# Substitutions in a minibinder against cytochrome c oxidase subunit 6B1

The starting design is an 84-residue minibinder that lays two helices against vertebrate cytochrome c oxidase subunit 6B1.

Target sequence: MSKKNIVIYENLFILCTDYYRCQKALDAKGVDTAPCDWYKRVYKSLCPLSWIEKWDSQREDGTFPGKL

Starting design: SDEEELLRLLRENERLNERFLQLPDDNPAAVDEILDRINKIFRLFRKAIRAIVAGDKKKVKKTIKKIRKELKKLRKAIDALAAQ

Predicted starting complex, target first:
């Protein structure tokens, strides 16, 4: 995988982790997490479907590599 | 609205990134410069989204202005690489 592809992939992966980090932070404050859906809308519009399906499967399996 | 503008800029950024990915990697210094600009713009998008989530309309507007300026610079750098 080229240097260009690695950088762009990692940036999009960070947006995915930002979604879950946002949810965790708002849940800890006891407030509605709906505003975090902005992160989800962004990474879903930018990422190939195959990456999203991979990350969703990893979360369901407990193997997701992102720091949550 | 500011949210619609941010989405427009995200789509513009995506098109530029795709164009860059299709160019040859035969100028490492130019590629590294473009990647630095891509990463700066990415950090600005994260800042803008955090501001939307926080409801900070003034920060959203300020950050959008910065994104517009940086996208112009990115476009110029990609155009220059494509023309070599």
């Amino acid at each position: 995988m080229s240097k260009k592809n690695i950088v762009i992939y990692e940036n999009l992966f960070i947006l995915c982790t930002d979604y879950y980090r946002c949810q965790k932070a708002l849940d800890a404050k006891g407030v509605d997490t709906a505003p975090c859906d902005w992160y989800k809308r962004v990474y879903k519009s930018l990422c190939p479907l195959s990456w999203i399906e991979k990350w969703d499967s990893q979360r369901e399996d407990g193997t997701f590599p992102g720091k949550l | 609205s500011d949210e619609e503008e941010l989405l427009r800029l995200l789509r513009e950024n995506e098109r530029l990134n795709e164009r860059f990915l299709q160019l040859p990697d035969d100028n490492p210094a130019a590629v590294d410069e473009i990647l630095d600009r891509i990463n700066k713009i990415f950090r600005l998008f994260r800042k803008a989204i955090r501001a939307i989530v926080a409801g900070d309309k003034k920060k959203v507007k300020k950050t959008i202005k910065k994104i517009r300026k940086e996208l112009k610079k990115l476009r110029k750098a990609i155009d220059a690489l494509a023309a070599q």

The binder's first helix runs from target Trp38 past Val42 and Leu46 to Ile8, and the following loop meets target Lys4. The second helix returns along target Val7, Asn11, Leu15 and Asp18 to reach Trp38 again. All structures and changes in binding described here come from prediction, not measurement.

1. Glu3Asp shortens a first-helix side chain that rests against target Trp38. Predicted affinity is about the same, and the starting design remains the running best. Asp3 adds a hydrogen bond to Trp38 and a salt bridge to target Arg41, without evident benefit.

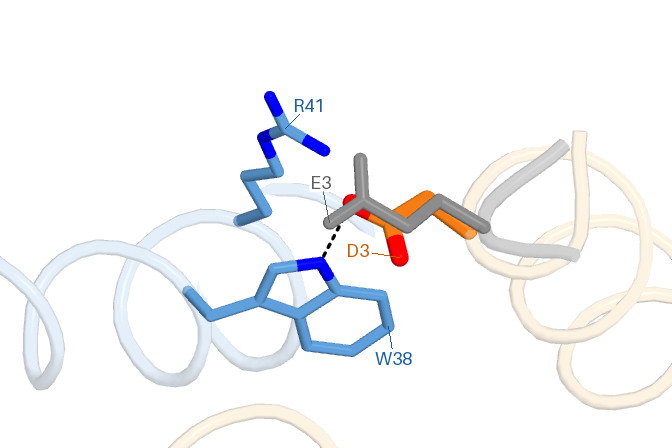
Glu3Asp beside target Trp38 and Arg41, with the old side chain gray, the new one orange and target residues blue. Dashes in these pictures mark polar contacts in a single prediction; the text goes by what most predictions agree on, which may be fewer bonds.

2. Arg46Tyr replaces a second-helix arginine that touches target Ile14, pairs with Asp18 and lies near the like-charged Arg21. The modelled interaction gets weaker, so arginine stays. Tyr46 hydrogen-bonds to target Asp18 and touches Tyr39, which probably fails to repay the lost salt bridge. Binder Asn17 and Leu21 also lose contacts.

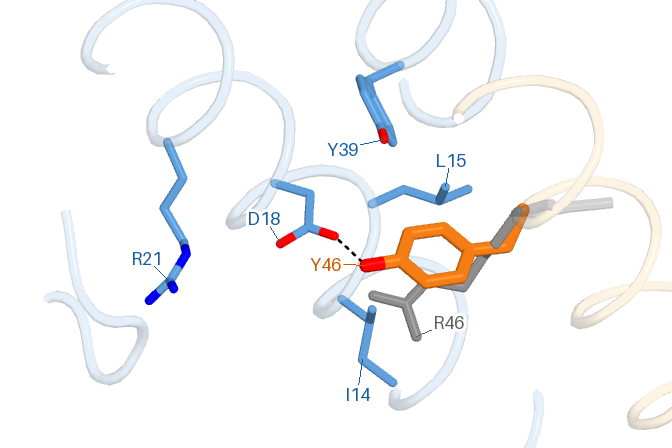
Arg46Tyr among target Ile14, Asp18, Arg21 and Tyr39.

3. Phe45Ile, Ile49Asn and Val53Pro alter the second helix. Phe45 has no stable target contact, Ile49 touches target Trp38 and Tyr39, and Val53 meets target Pro35 and Tyr39. This design is predicted to bind more tightly and becomes the running best. Ile45 reaches target Leu15, Asn49 hydrogen-bonds to target Trp38, and Pro53 lies against target Pro35 and Trp38. Binder Glu3 and Arg11 also gain polar contacts with target Arg41 and Ser45, respectively. A better fit around Trp38 is plausible, though no single substitution can be credited.

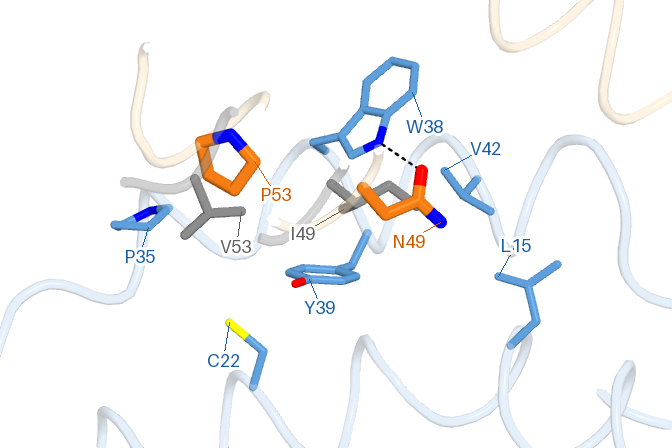
Ile49Asn and Val53Pro near target Pro35, Trp38 and Tyr39.

4. Glu3Leu, Leu7Phe and Arg11Glu change the first helix. Glu3 touches target Trp38 and pairs with Arg41, Leu7 contacts target Trp38 and Val42, and Arg11 hydrogen-bonds to target Ser45. Predicted affinity is lower, and the set is dropped. Leu3 keeps Trp38 and Phe7 spans target Trp38, Arg41 and Ser45, but Glu11 finds no lasting partner. Losing the salt bridge and hydrogen bond may outweigh the added aromatic surface.

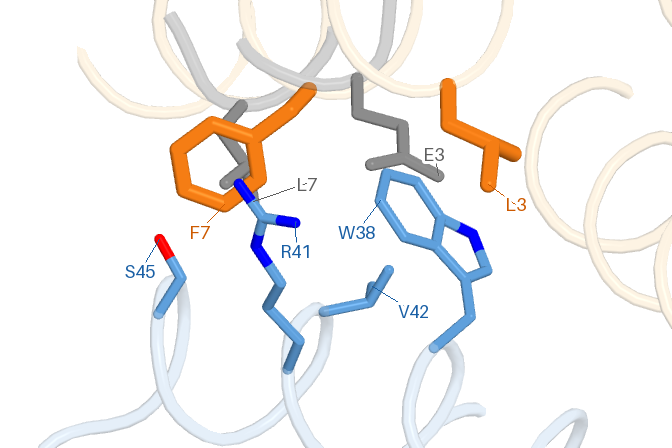
Leu7Phe and Glu3Leu with target Trp38, Arg41, Val42 and Ser45.

5. Leu6Lys and Leu7Met replace leucines lying against target Trp38, while Arg46Asp replaces the partner of target Asp18. The modelled interaction gets much weaker, so none is kept. Lys6 only grazes the target, Met7 trades Trp38 for target Arg41, and Asp46 sits near the equally negative Asp18. Charge repulsion and poorer cover of the tryptophan are both likely contributors.

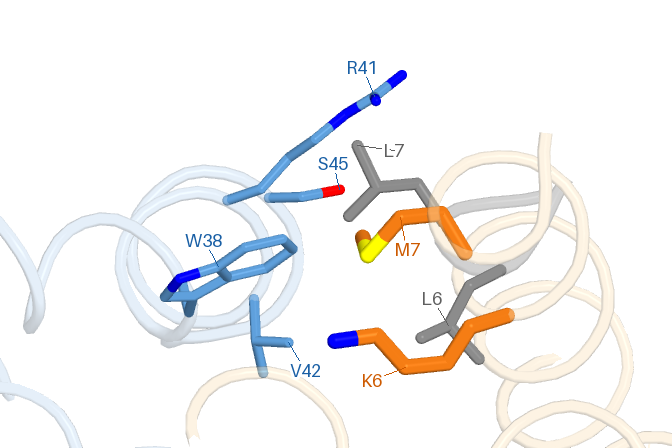
Leu7Met and Leu6Lys near target Trp38, Arg41 and Val42.

6. Phe20Glu, Leu23Asp and Leu35Val fall in and around the binder's loop. Phe20 and Leu23 make backbone hydrogen bonds to target Lys4, and Leu35 touches target Lys3, Lys4 and Val7. The design is predicted to bind far more weakly and is set aside. Its placement on the target is too uncertain for contacts to be read. Swapping two hydrophobic residues for acids might unsettle the loop region.

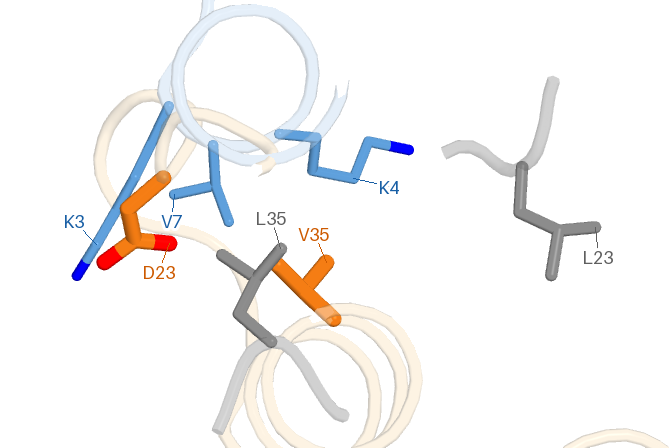
Leu35Val and Leu23Asp, overlaid on the earlier design's pose, with target Lys3, Lys4 and Val7.

7. Arg50Lys changes a second-helix residue that just brushes target Tyr39. Predicted affinity holds level, and the running best stands. Lys50 is equally peripheral and keeps the charge, which probably explains the tolerance.

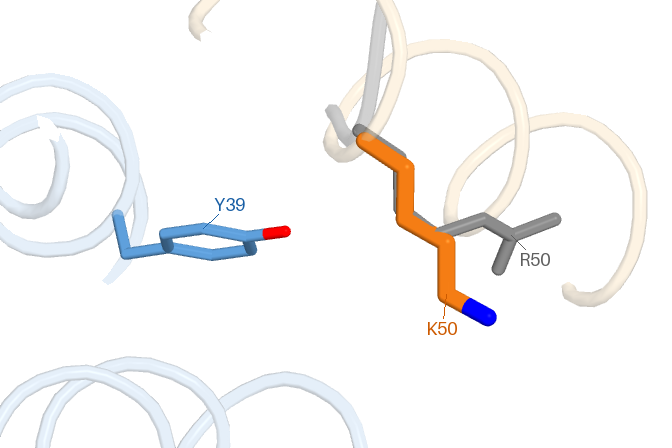
Arg50Lys beside target Tyr39.

8. Leu10Ile, Phe20Lys and Leu23Met come together. Leu10 touches target Val42 and Leu46, while the other two residues hold target Lys4. The modelled interaction is essentially unchanged, and the set is not retained. Ile10 keeps its partners, Lys20 hydrogen-bonds to target Asn5 and touches Ile8, and Met23 disengages. The salt bridge to Lys4 passes from binder Asp25 to Asp32, so gains may offset losses.

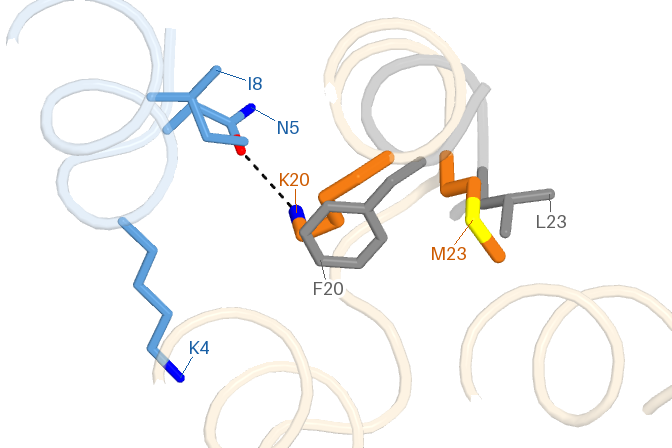
Phe20Lys and Leu23Met with target Lys4, Asn5 and Ile8.

9. Arg11Asn, Ile38Leu and Arg50Gln replace residues that respectively hydrogen-bond to target Ser45, touch Ile8 and skim Tyr39. The design is predicted to bind about as tightly, leaving the running best in place. Each new residue preserves the old role, the likely reason so little changes, although Asn11 also reaches target Leu46.

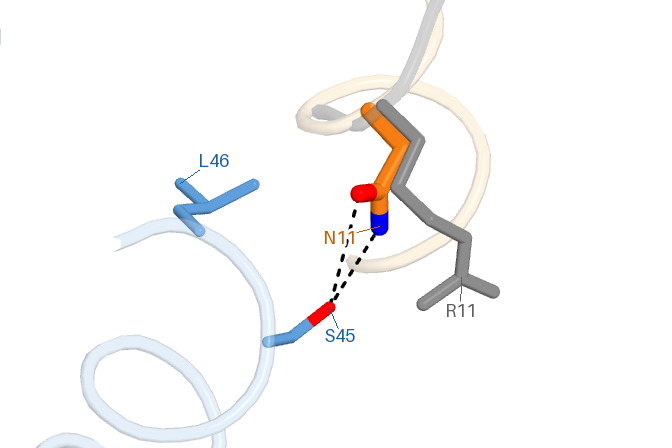
Arg11Asn beside target Ser45 and Leu46.

10. Leu10Pro and Glu14Leu alter first-helix residues that touch target Leu46, with Leu10 also meeting target Val42. Asp25Glu lengthens the loop's acidic partner for target Lys4. Predicted affinity is higher, and all three enter the running best. Pro10 keeps only Leu46, Leu14 spans target Leu12 and Leu46, and Glu25 preserves the salt bridge. Leucine plausibly suits this hydrophobic patch better than glutamate, but its effect is not isolated. Proline usually strains a helix and may simply be tolerated.

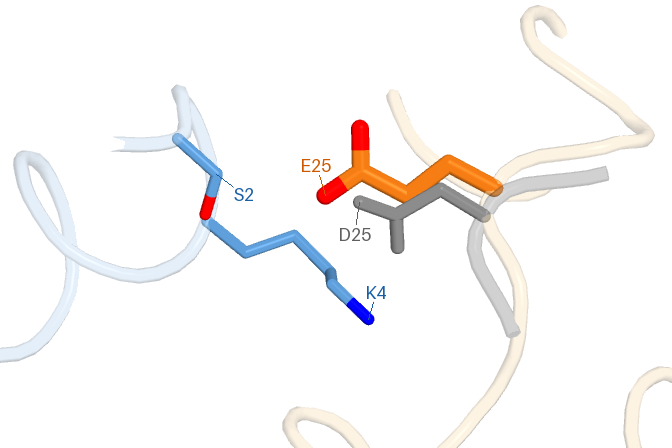
Asp25Glu near target Ser2 and Lys4.

11. Glu25Asp, Ile38Leu and Ile52Val change the binder's partners for target Lys4, Ile8 and Trp38, respectively. The modelled interaction stays much the same, and none is carried forward. All three keep those partners, suggesting that small changes in shape, including the length of the acid, matter little here.

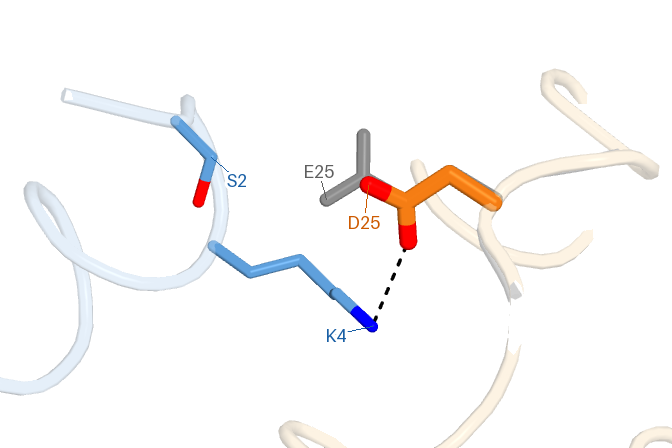
Glu25Asp near target Ser2 and Lys4.

12. Arg50Lys returns on the current running best, where Arg50 still grazes target Tyr39. Predicted affinity is again about level, so arginine stays. Lys50 makes the same marginal contact, consistent with a minor role.

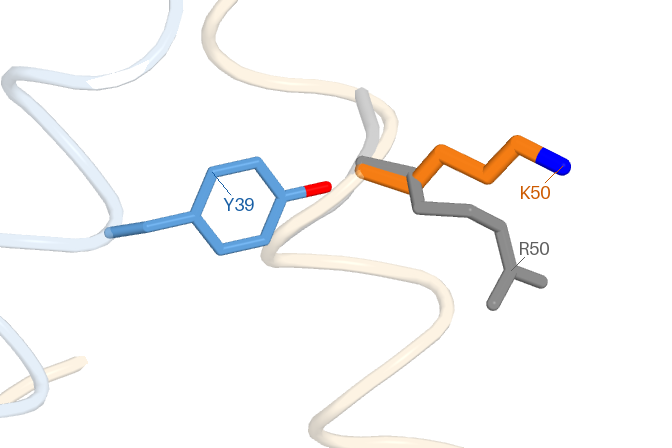
Arg50Lys with target Tyr39.

13. Leu35Thr puts a smaller, polar residue where the second helix meets target Lys3, Lys4 and Val7. The design is predicted to bind about as well and is not adopted. Thr35 retains only Val7, suggesting that contact with the lysines is dispensable at this position.

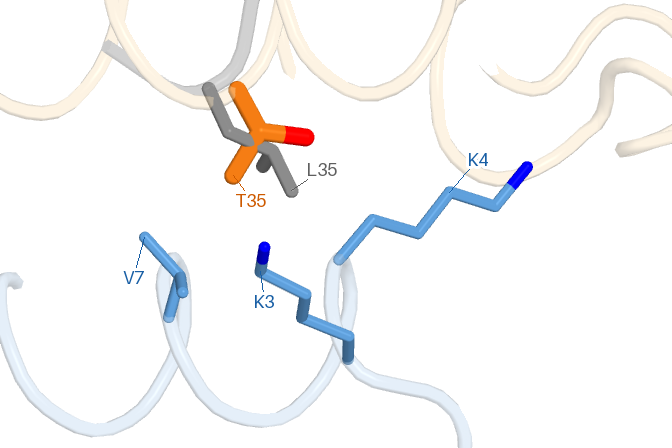
Leu35Thr among target Lys3, Lys4 and Val7.

14. Phe42Tyr adds a hydroxyl to a second-helix ring lying against target Asn11 and Leu15. Predicted affinity hardly moves, and phenylalanine stays. Tyr42 keeps both neighbours, so the hydroxyl appears to add little.

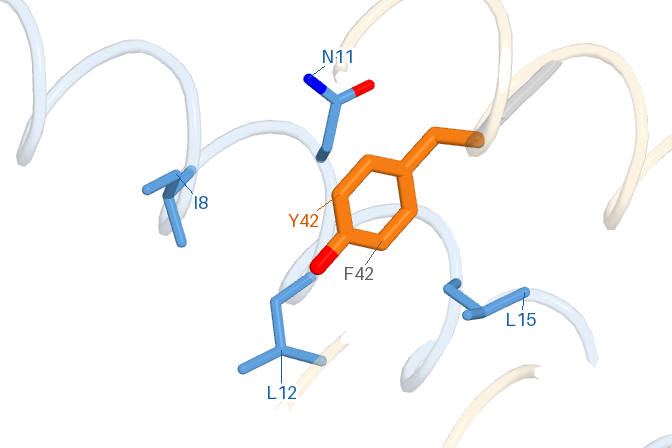
Phe42Tyr with target Ile8, Asn11, Leu12 and Leu15.

15. Asn13Leu replaces a first-helix residue with no persistent target contact. The modelled interaction gets stronger, making this the running best. Leu13 does not engage the target either, so direct contacts do not explain the gain. Binder Leu14 and Phe42 take over target Ile8 from binder Leu21 and Ile38. Leucine favors helices more than asparagine does and may stabilize or subtly repack the binder.

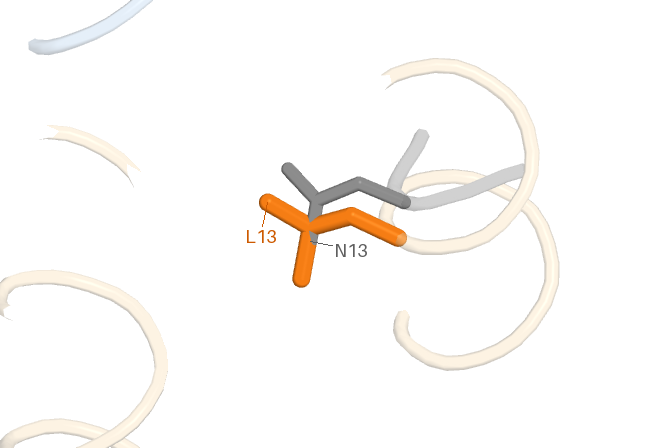
Asn13Leu, with no target residue near enough to show.

16. Pro10Trp, Asn17Phe and Leu35Asp affect both helices. Pro10 touches target Leu46, Asn17 touches target Ile8, and Leu35 meets target Lys3, Lys4 and Val7. Predicted affinity is far lower, and the set is dropped. Trp10 adds target Leu15 and Phe17 adds target Lys4 and Val7, but Asp35 loses its hold. Binder Glu3, Leu6 and Arg11 also lose interactions with target Arg41, Trp38 and Ser45. The bulky rings may displace the first helix, or aspartate may be poorly suited beside Val7.

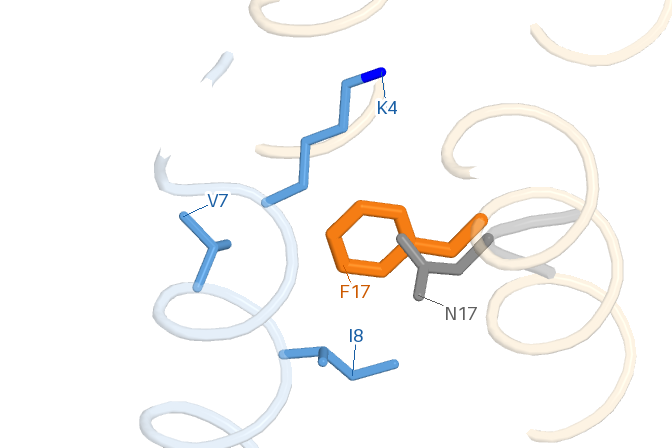
Asn17Phe with target Lys4, Val7 and Ile8.

The overall best is design 15, which carries Leu10Pro, Asn13Leu, Glu14Leu, Asp25Glu, Phe45Ile, Ile49Asn and Val53Pro. It is predicted to bind far more tightly than the starting design, and its interface is modelled with confidence.

Final design: SDEEELLRLPRELLRLNERFLQLPEDNPAAVDEILDRINKIFRLIRKANRAIPAGDKKKVKKTIKKIRKELKKLRKAIDALAAQ

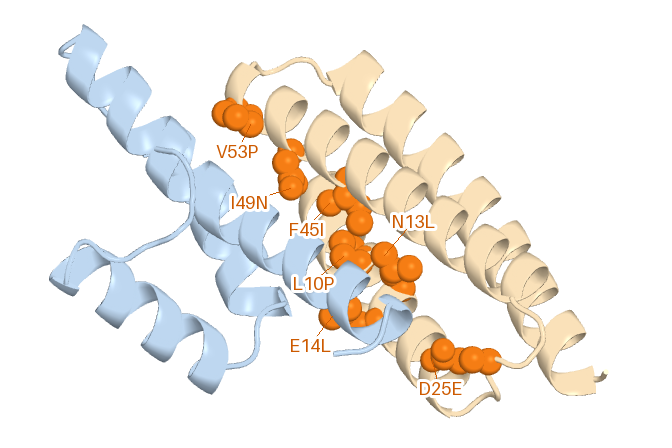
The final complex, with the target pale blue, the binder pale orange and side chains that differ from the start as orange spheres.

The predictions favor a binder that covers the target's hydrophobic surface and pairs with nearby charges. Around target Trp38, that means binder Leu6, Leu7 and an aliphatic residue at 52, together with the Ile45, Asn49 and Pro53 combination. Along target Val7, Ile8, Leu15 and Leu46, the favored design uses Leu14, an aromatic ring at 42 and leucine at 35, where threonine is tolerated. Leucine at binder position 13 helps without direct contact.

The favored polar pairings are an acid at binder position 3 for target Arg41, a hydrogen-bonding residue at 11 for target Ser45, an acid at 25 for target Lys4, and arginine at 46 for target Asp18. The predictions disfavor replacing that arginine with tyrosine. On the less direct evidence of combined substitutions, they also disfavor acids at binder positions 35 and 46, paired acids at 20 and 23, lysine at 6, and bulky rings at 7, 10 and 17.